# Reviewing a nanobody interface with a DUF4325 protein

A helix-borne tryptophan is the landmark of this site on the target, a DUF4325 domain-containing protein from Bacteroidota. Every structure and every change in binding described here is computed, not measured.

Target sequence: MDKIIVKVKDFTEYPDARYIEHDSSSGEEFYYNYVKPNFERAINENKQLVVDLDDTAGYASSFLDEAFGNLVYDFSFDIIKLRLQIISNQEPDWIKLILDDIIYIWKEKKEKGLPRKEI

Starting nanobody: QVQLVESGGGLVQAGGSLRLSCAASGSTFSDYSMGWYRQAPGKQRDFLAVIITSGSTAYADSVKGRFTISRDNAKNTAYLQMNSLKVEDTAVYYCAADRLGSPGGYYWGQGTQVTVSS

Predicted structure:
């Protein structure tokens, strides 16, 4: 299956902020400017979105939470499971954090009728 | 809300070990992911390790194999075991608590100094 590849290192080497108002290199900015539009393109072109986590200075959980959890509010859970791949050769546990924990936590949040962002 | 207090910092010889503790109060500790960070003077804050509510962990490459994060929910405490310490590990170490899926923010401790001498 053809792939669209997005590398976090091309956005930031220091993915440690959740929201744009905290730092322009945030999970929120990464979602809206990189993950969401490329995921839409992957669906439309019958491709997979591959997000490559290697070669950064590590990840704050809040960056990953915001960058990937938002997918649950914009796309169906089944299409996320089908079309999203994560590469993390240096730390495979990031893959489990995103796919086994974050997206399920956000799925439960959405099912409870909670807004994606509180102010 | 959560209040976090780090302890266990100090002076240690290169090659040595330290165990940091992060005691939490004020809220249900088991609902939070816990992370460790450090900041050296004049540098950006570095992510080190995270342990989430399920017990899954992840580490920065610079510390993988040397540092181990753990938690004890009964004691409302997270730990960072630091082995094979290097002079480059000298920094103020902070713990943080974050509730995944909750945009309402995260909580930081005051930090504890770790100094590694050659």
């Amino acid at each position: 299956m053809d792939k669209i590849i997005v590398k976090v290192k091309d956005f930031t080497e220091y993915p440690d902020a959740r929201y744009i108002e905290h730092d322009s290199s945030s999970g929120e900015e990464f979602y809206y400017n990189y993950v969401k539009p490329n995921f839409e393109r992957a669906i439309n072109e019958n491709k997979q979105l591959v997000v490559d986590l290697d070669d950064t200075a590590g990840y704050a959980s809040s960056f990953l939470d915001e960058a990937f959890g938002n997918l649950v509010y914009d796309f169906s859970f089944d299409i996320i499971k089908l079309r999203l791949q994560i590469i993390s050769n240096q730390e495979p546990d990031w893959i489990k954090l995103i796919l086994d924990d974050i997206i399920y936590i956000w799925k439960e949040k959405k099912e409870k009728g909670l807004p994606r962002k509180e102010i | 809300q959560v209040q976090l207090v780090e302890s266990g910092g100090g002076l240690v010889q290169a090659g040595g070990s330290l165990r940091l503790s992060c005691a939490a109060s004020g809220s249900t500790f088991s609902d939070y992911s816990m992370g460790w960070y450090r900041q050296a003077p004049g540098k950006q804050r570095d992510f080190l390790a995270v342990i989430i509510t399920s017990g899954s962990t992840a580490y920065a490459d610079s510390v993988k194999g040397r540092f181990t994060i753990s938690r004890d929910n009964a004691k409302n405490t997270a730990y960072l075991q630091m082995n094979s310490l290097k002079v480059e590990d000298t920094a103020v170490y902070y713990c943080a608590a974050d509730r995944l899926g909750s945009p309402g923010g995260y909580y930081w401790g005051q930090g504890t100094q770790v100094t590694v001498s050659s």

Numbering runs sequentially along each chain, not by an antibody scheme. The tryptophan is target W94, and the starting binder meets it with framework F47 and CDR2 residues V50 and A58. In CDR3, binder L100 lies against target S61, D65 and I105, the backbone of binder G101 hydrogen-bonds to target D65 and K109, and binder D98 forms a salt bridge with target R18. Each variant is made from the current lead, initially this design.

## 1. A58N, L100F, G101L

The combination A58N, L100F and G101L is worth a look, because it is predicted to impair binding. It enlarges the binder residues facing target W94, D65 and I105, and no reliable pose emerges. Crowding is plausible, but cannot be traced to one mutation. The starting design remains the current lead.

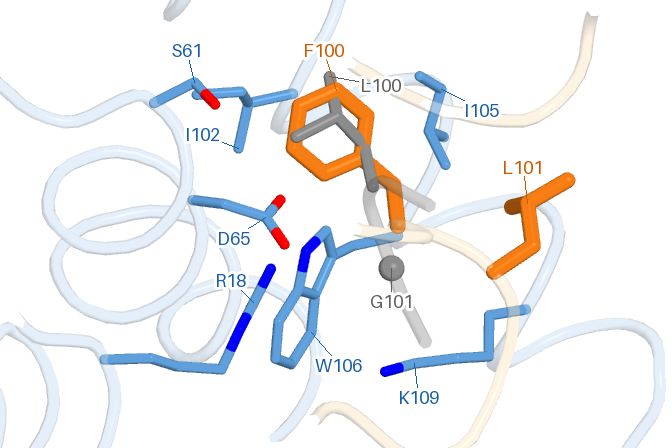
L100F and G101L near target D65, I105 and W106, with old side chains gray, new ones orange and target residues blue. The close-ups each come from a single predicted structure, whose polar contacts are dashed; the text follows the consensus of the predictions, so the two can differ.

## 2. A58G, G101A

For the binder carrying A58G and G101A, predicted association is disfavored relative to the current lead. The binder loses a methyl group beside target W94 and gains one where CDR3 meets target D65 and K109. The modelled complex is too uncertain to show which matters, and the pair is set aside.

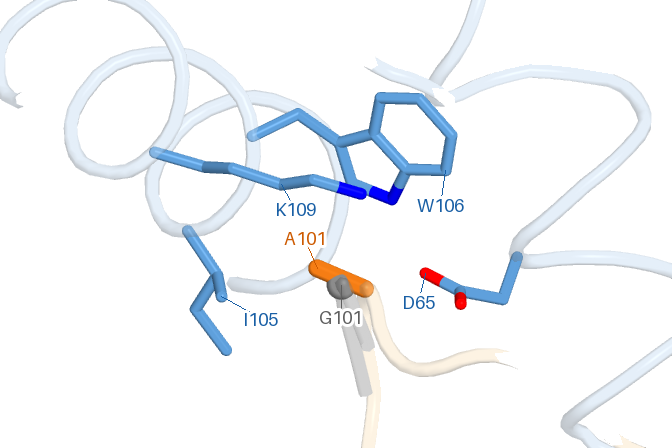
G101A with target D65, I105, W106 and K109.

## 3. T53P, S56T, G101A

The change is T53P, S56T and G101A, and the computed verdict is strongly stabilizing for binding. Binder A101 keeps glycine's backbone hydrogen bonds and adds packing against target I105 and W106. Where S56 has no consistent partner, binder T56 touches target L97 and hydrogen-bonds to target D101, a mixed surface suited to threonine's methyl and hydroxyl.

Binder position 53 has no steady contact before or after. Binder P103 trades target K117 and E118 for R18, and binder L100 leaves target S61. G101A also appears in variant 2, so any benefit from it seems to depend on context. This variant becomes the current lead.

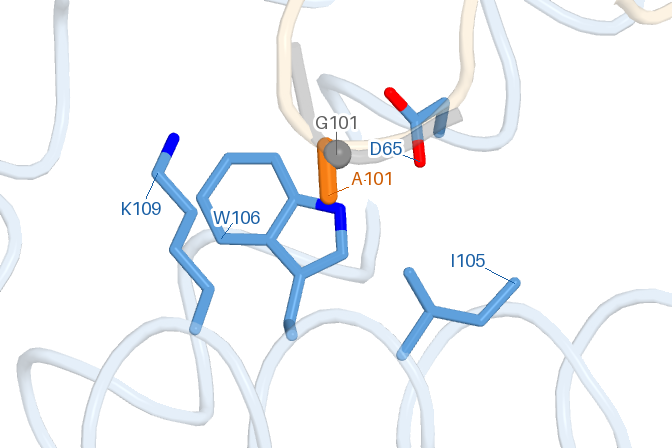
G101A beside target D65, I105, W106 and K109.

## 4. L100H, A101K

Owing to L100H and A101K, the modelled complex weakens sharply. The nanobody adopts a different pose, in which H100 only grazes target S61 and K101 forms salt bridges with target E91 and D93. Both positions abandon target D65 and I105, and the new charge pairing apparently cannot compensate. Neither mutation is kept.

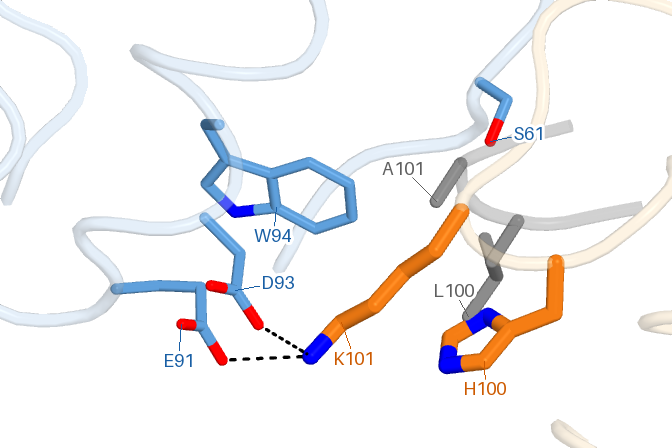
A101K and L100H with target S61, E91, D93 and W94, the old binder laid onto the new pose.

## 5. V50A, L100G, S102P

If V50A, L100G and S102P were made, binding would be expected to suffer severely. The first two strip away carbon that covers target W94 and I105, while proline restricts the CDR3 backbone near target E118. Lost packing is a reasonable inference, although there is no dependable structure to confirm it. The current lead stands.

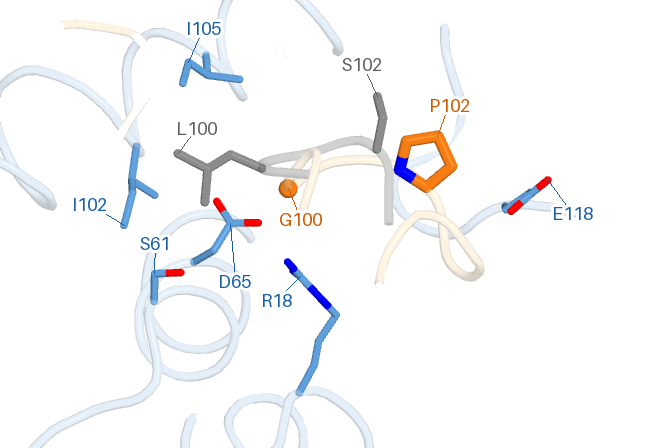
L100G and S102P with target D65, I102, I105 and E118.

## 6. T56S, A101L

The pair T56S and A101L deserves a look, because it greatly impairs predicted binding. Serine lacks threonine's methyl beside target L97, and leucine may be too bulky where alanine meets target I105 and W106. The binder cannot be placed with confidence, so both explanations stay open. The pair is dropped.

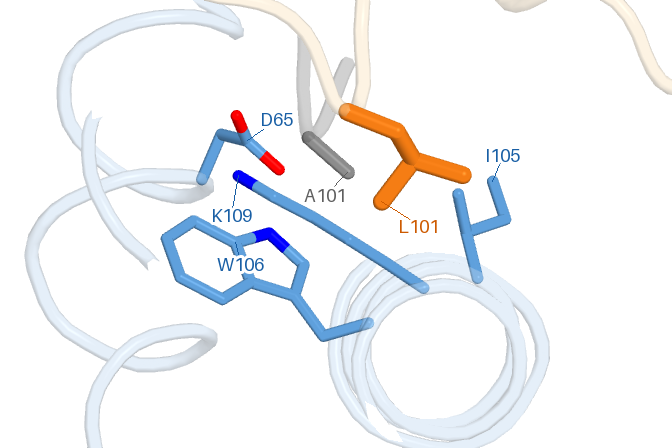
A101L laid onto the earlier design's pose, with target D65, I105, W106 and K109.

## 7. V50T, S54N, T57I, L100K

With V50T, S54N, T57I and L100K, computed association is heavily disfavored relative to the current lead. No clear pose results. Lysine would bring a charge against nonpolar target I105, even with target D65 nearby, and asparagine may disturb the hydrogen bond from binder S54 to target D101. The set is not carried forward.

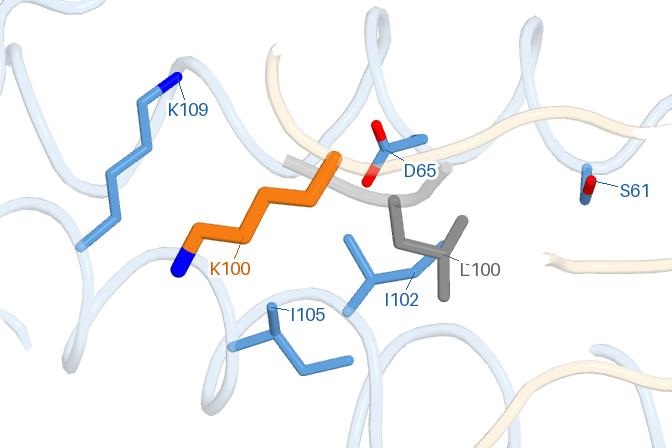
L100K laid onto the earlier design's pose, with target D65, I102, I105 and K109.

## 8. R99F, A101T

For R99F with A101T, the predicted verdict is strongly destabilizing. Binder R99 only brushes target R18 and D65, whereas A101 sits directly against the target. A branched threonine might disturb that fit and its backbone hydrogen bonds, but the geometry is unresolved and phenylalanine could also contribute. The current lead is unchanged.

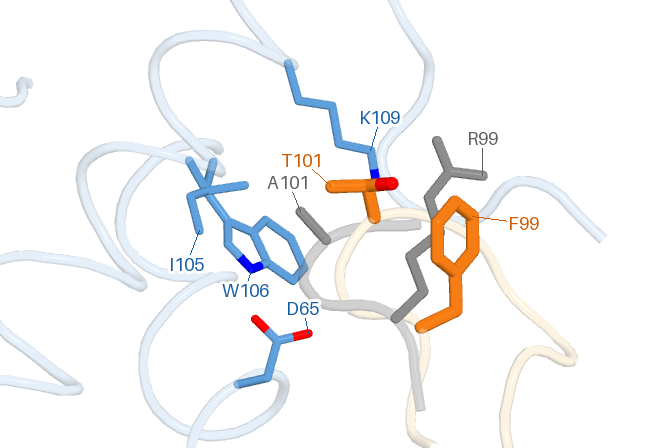
A101T and R99F laid onto the earlier design's pose, with target D65, I105, W106 and K109.

## 9. V50L, T56R, A101D, P103R

Owing to V50L, T56R, A101D and P103R, the complex is predicted to weaken. Binder R56 forms a salt bridge with target D101 but approaches the like charge of target K96. The aspartate at binder 101 preserves the backbone hydrogen bonds, yet loses target W106 and leans on K109. Binder L50 still covers target W94, and binder R103 shifts from target R18 to E118. Repulsion and lost aromatic contact may outweigh the gains, and the variant is set aside.

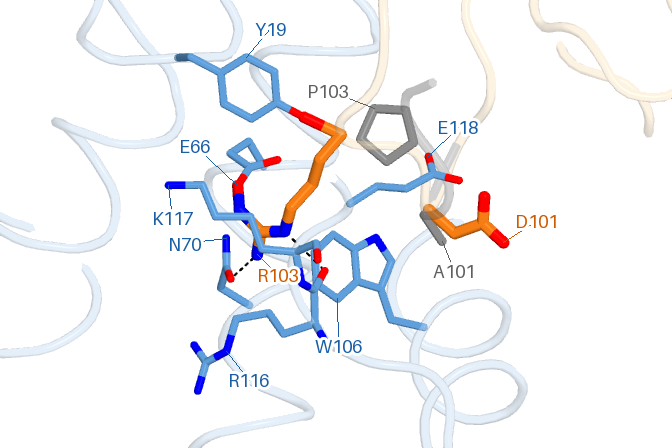
A101D and P103R with target Y19, W106, K117 and E118.

## 10. V50T, L100I

If V50T and L100I were made, binding would be expected to improve. Threonine is close to valine in shape and keeps the contact with target W94. Binder I100 holds target D65 and I105 and also reaches I102, while the backbone of binder R99 gains a hydrogen bond to target R18. Fuller coverage of the nonpolar patch may help, though neither mutation is tested alone. Both enter the current lead.

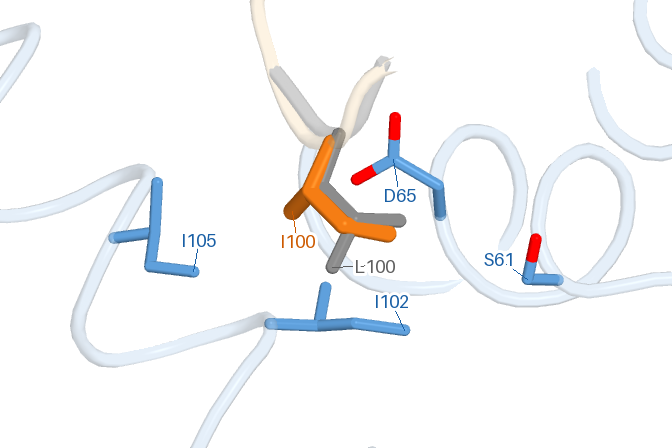
L100I with target S61, D65, I102 and I105.

## 11. T50E, Y59V

T50E with Y59V merits attention, because it is predicted to impair binding severely. Glutamate would put a charge against target W94, where shedding water is probably costly. Binder Y59 bonds to target E91 through its backbone, so valine's effect may be indirect. No trustworthy pose tests either idea, and the current lead stays.

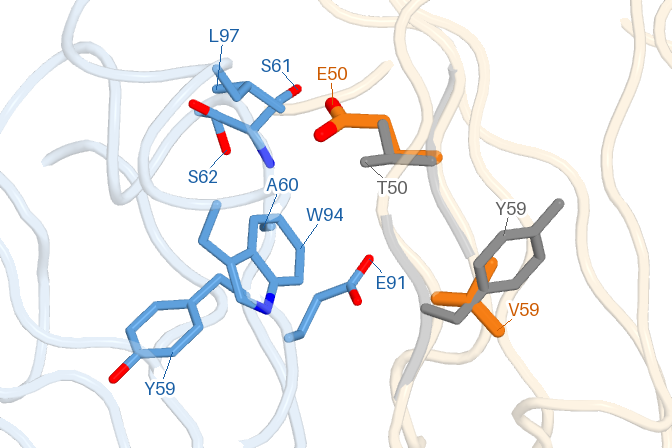
T50E and Y59V laid onto the earlier design's pose, with target S61, E91, W94 and L97.

## 12. I100V, Y106N

For the binder carrying I100V and Y106N, modelled association is far less favorable than for the current lead. The shorter valine may fail to span target I102 and I105. Binder Y106 only skims target D16, A60 and S62, but could help shape CDR3. The docking is uncertain, and neither mutation is retained.

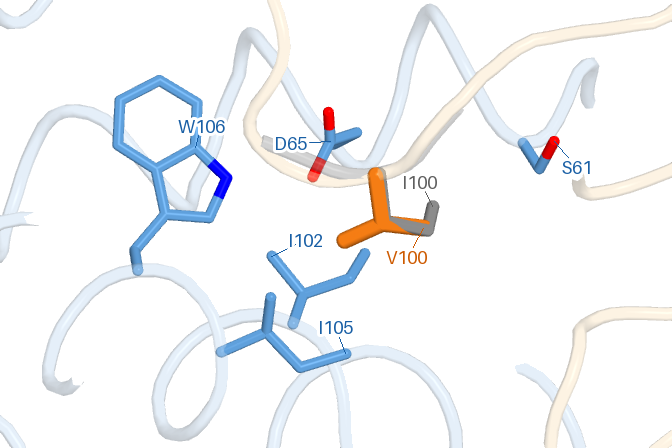
I100V with target D65, I102, I105 and W106.

## 13. A58G, I100L

The change is A58G with I100L, and the computed verdict is stabilizing. Binder G58 now makes only glancing contact with target E91 and W94, the restored L100 gives up target I102, and binder F47 gains packing against target A60. These contacts do not readily explain the gain, though glycine may let the neighboring framework settle. The variant becomes the current lead, which now contains both mutations of variant 2 in a different background.

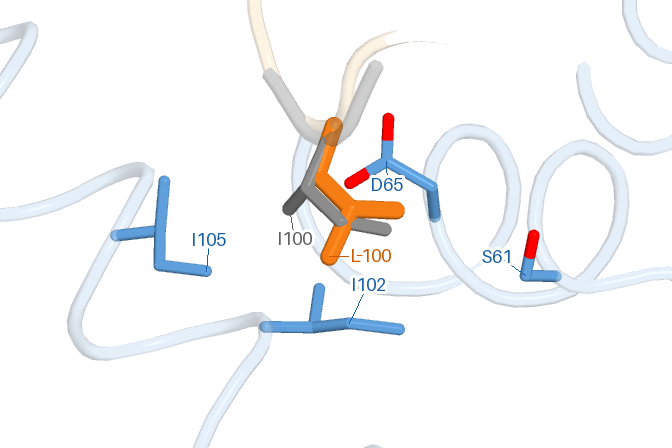
I100L with target S61, D65, I102 and I105.

## 14. I52V, S54T, G104A, Y106L

Owing to I52V, S54T, G104A and Y106L, the predicted complex strengthens. Binder V52 keeps target L97 but withdraws from target D101, while binder T54 retains serine's hydrogen bond to that aspartate and adds packing. A polar neighbor may suit the carboxylate better than isoleucine does.

Binder A104 and L106 have no lasting target contact, and binder R99 loses its backbone bond to target R18. The credit cannot be divided, and all four mutations join the current lead.

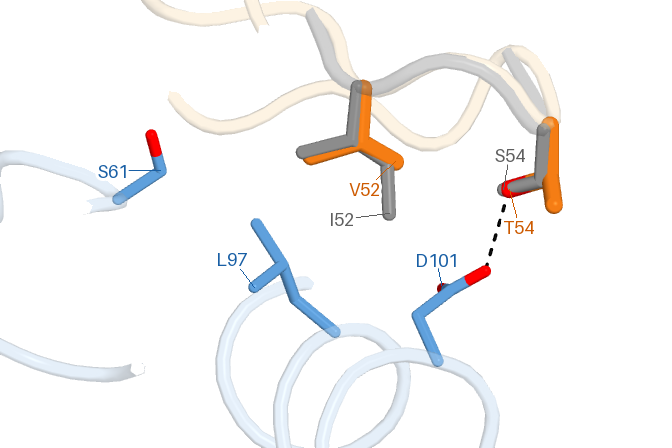
I52V and S54T with target S61, L97 and D101.

## 15. S33V, V52I, T56A, Y59F

If S33V, V52I, T56A and Y59F were made, predicted binding would be badly compromised. The mutations remove the hydroxyls of binder S33, which hydrogen-bonds to target S61, and binder T56, which by now bonds to target K96 and D101. Those losses are plausible causes, although no settled pose shows the result. The current lead holds.

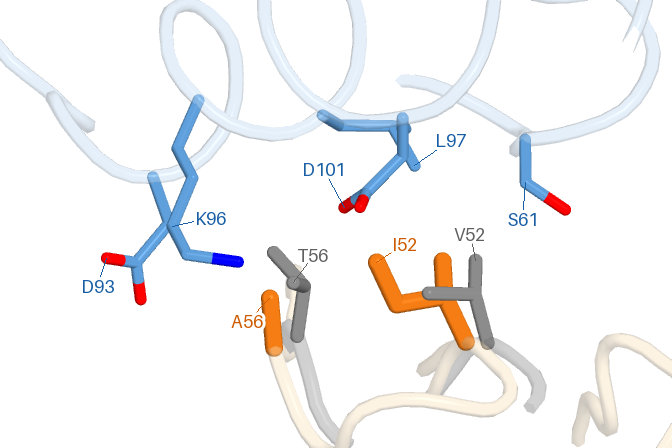
T56A and V52I with target K96, L97 and D101.

## 16. Y59K, L100V, A101Q, P103W

The set Y59K, L100V, A101Q and P103W is worth examining, because it greatly impairs computed binding. It shortens binder L100, which in the current lead reaches target I102 as well as I105, and adds bulk facing target W106 and R18. CDR3 may no longer fit, but its placement is unreliable. Nothing is carried forward.

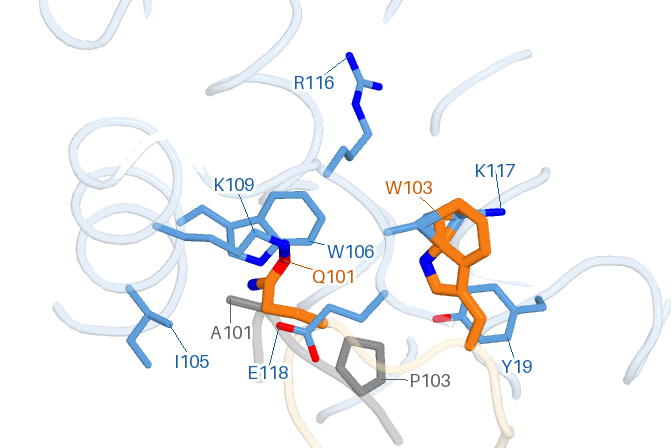
A101Q and P103W with target Y19, I105, W106 and K109.

## 17. T50K, T54L, Y59Q, D98F

With T50K, T54L, Y59Q and D98F, predicted association is strongly disfavored relative to the current lead. Lysine puts a charge by target W94, leucine cannot supply the hydroxyl that bonds to target D101, and phenylalanine cannot form the salt bridge with target R18. Any of these could explain why no credible pose appears. The set is dropped.

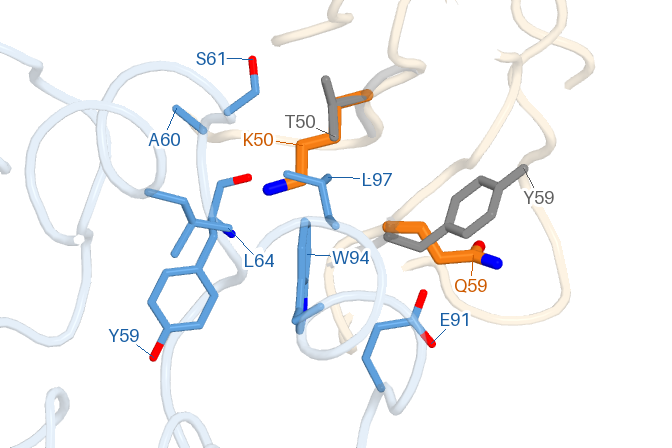
T50K and Y59Q laid onto the earlier design's pose, with target S61, E91, W94 and L97.

## 18. Y59E, S102F

For Y59E with S102F, the modelled verdict is destabilizing. Binder E59 loses the backbone hydrogen bond to target E91, perhaps through repulsion between the acids, and binder K64 no longer rests against that residue. Binder F102 exchanges serine's hydrogen bond to target E118 for packing on target K109 and L114. The current lead is retained.

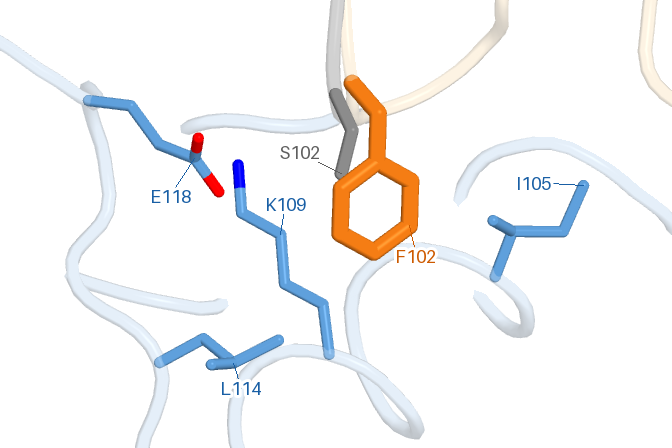
S102F with target I105, K109, L114 and E118.

## The final design and what the target wants

The best design is variant 14, predicted to bind far better than the start and modelled with a confident interface. It carries V50T, I52V, T53P, S54T, S56T, A58G, G101A, G104A and Y106L.

Final sequence: QVQLVESGGGLVQAGGSLRLSCAASGSTFSDYSMGWYRQAPGKQRDFLATIVPTGTTGYADSVKGRFTISRDNAKNTAYLQMNSLKVEDTAVYYCAADRLASPAGLYWGQGTQVTVSS

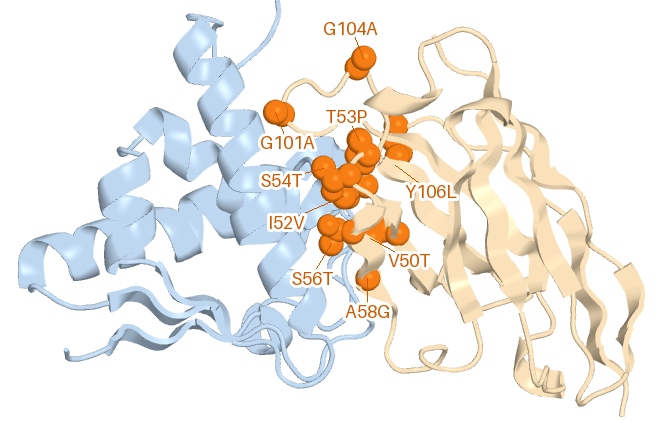
The final complex, target pale blue and binder pale orange, with side chains that differ from the start as orange spheres.

Every variant combines mutations, so preferences at single positions are inferences. In CDR3, the predictions favor leucine or isoleucine at binder 100, over target I102 and I105. They favor alanine at binder 101, which reaches target W106 while its backbone bonds to target D65 and K109. Target W94 is covered by binder F47 and a compact, uncharged threonine or valine at 50.

Around target K96, L97 and D101, the favored design has valine at binder 52 and threonines at 54 and 56, combining packing with hydrogen bonds. It also keeps polar links from binder S33 to target S61, binder D98 to target R18, binder S102 to target E118, and binder K64 and the Y59 backbone to target E91.

The predictions disfavor variants that put a charge at binder 50, anything larger than alanine at 101, or a shorter, aromatic or charged residue at 100. They likewise argue against replacing binder Y59 or removing the hydroxyls at binder 33, 54 and 56.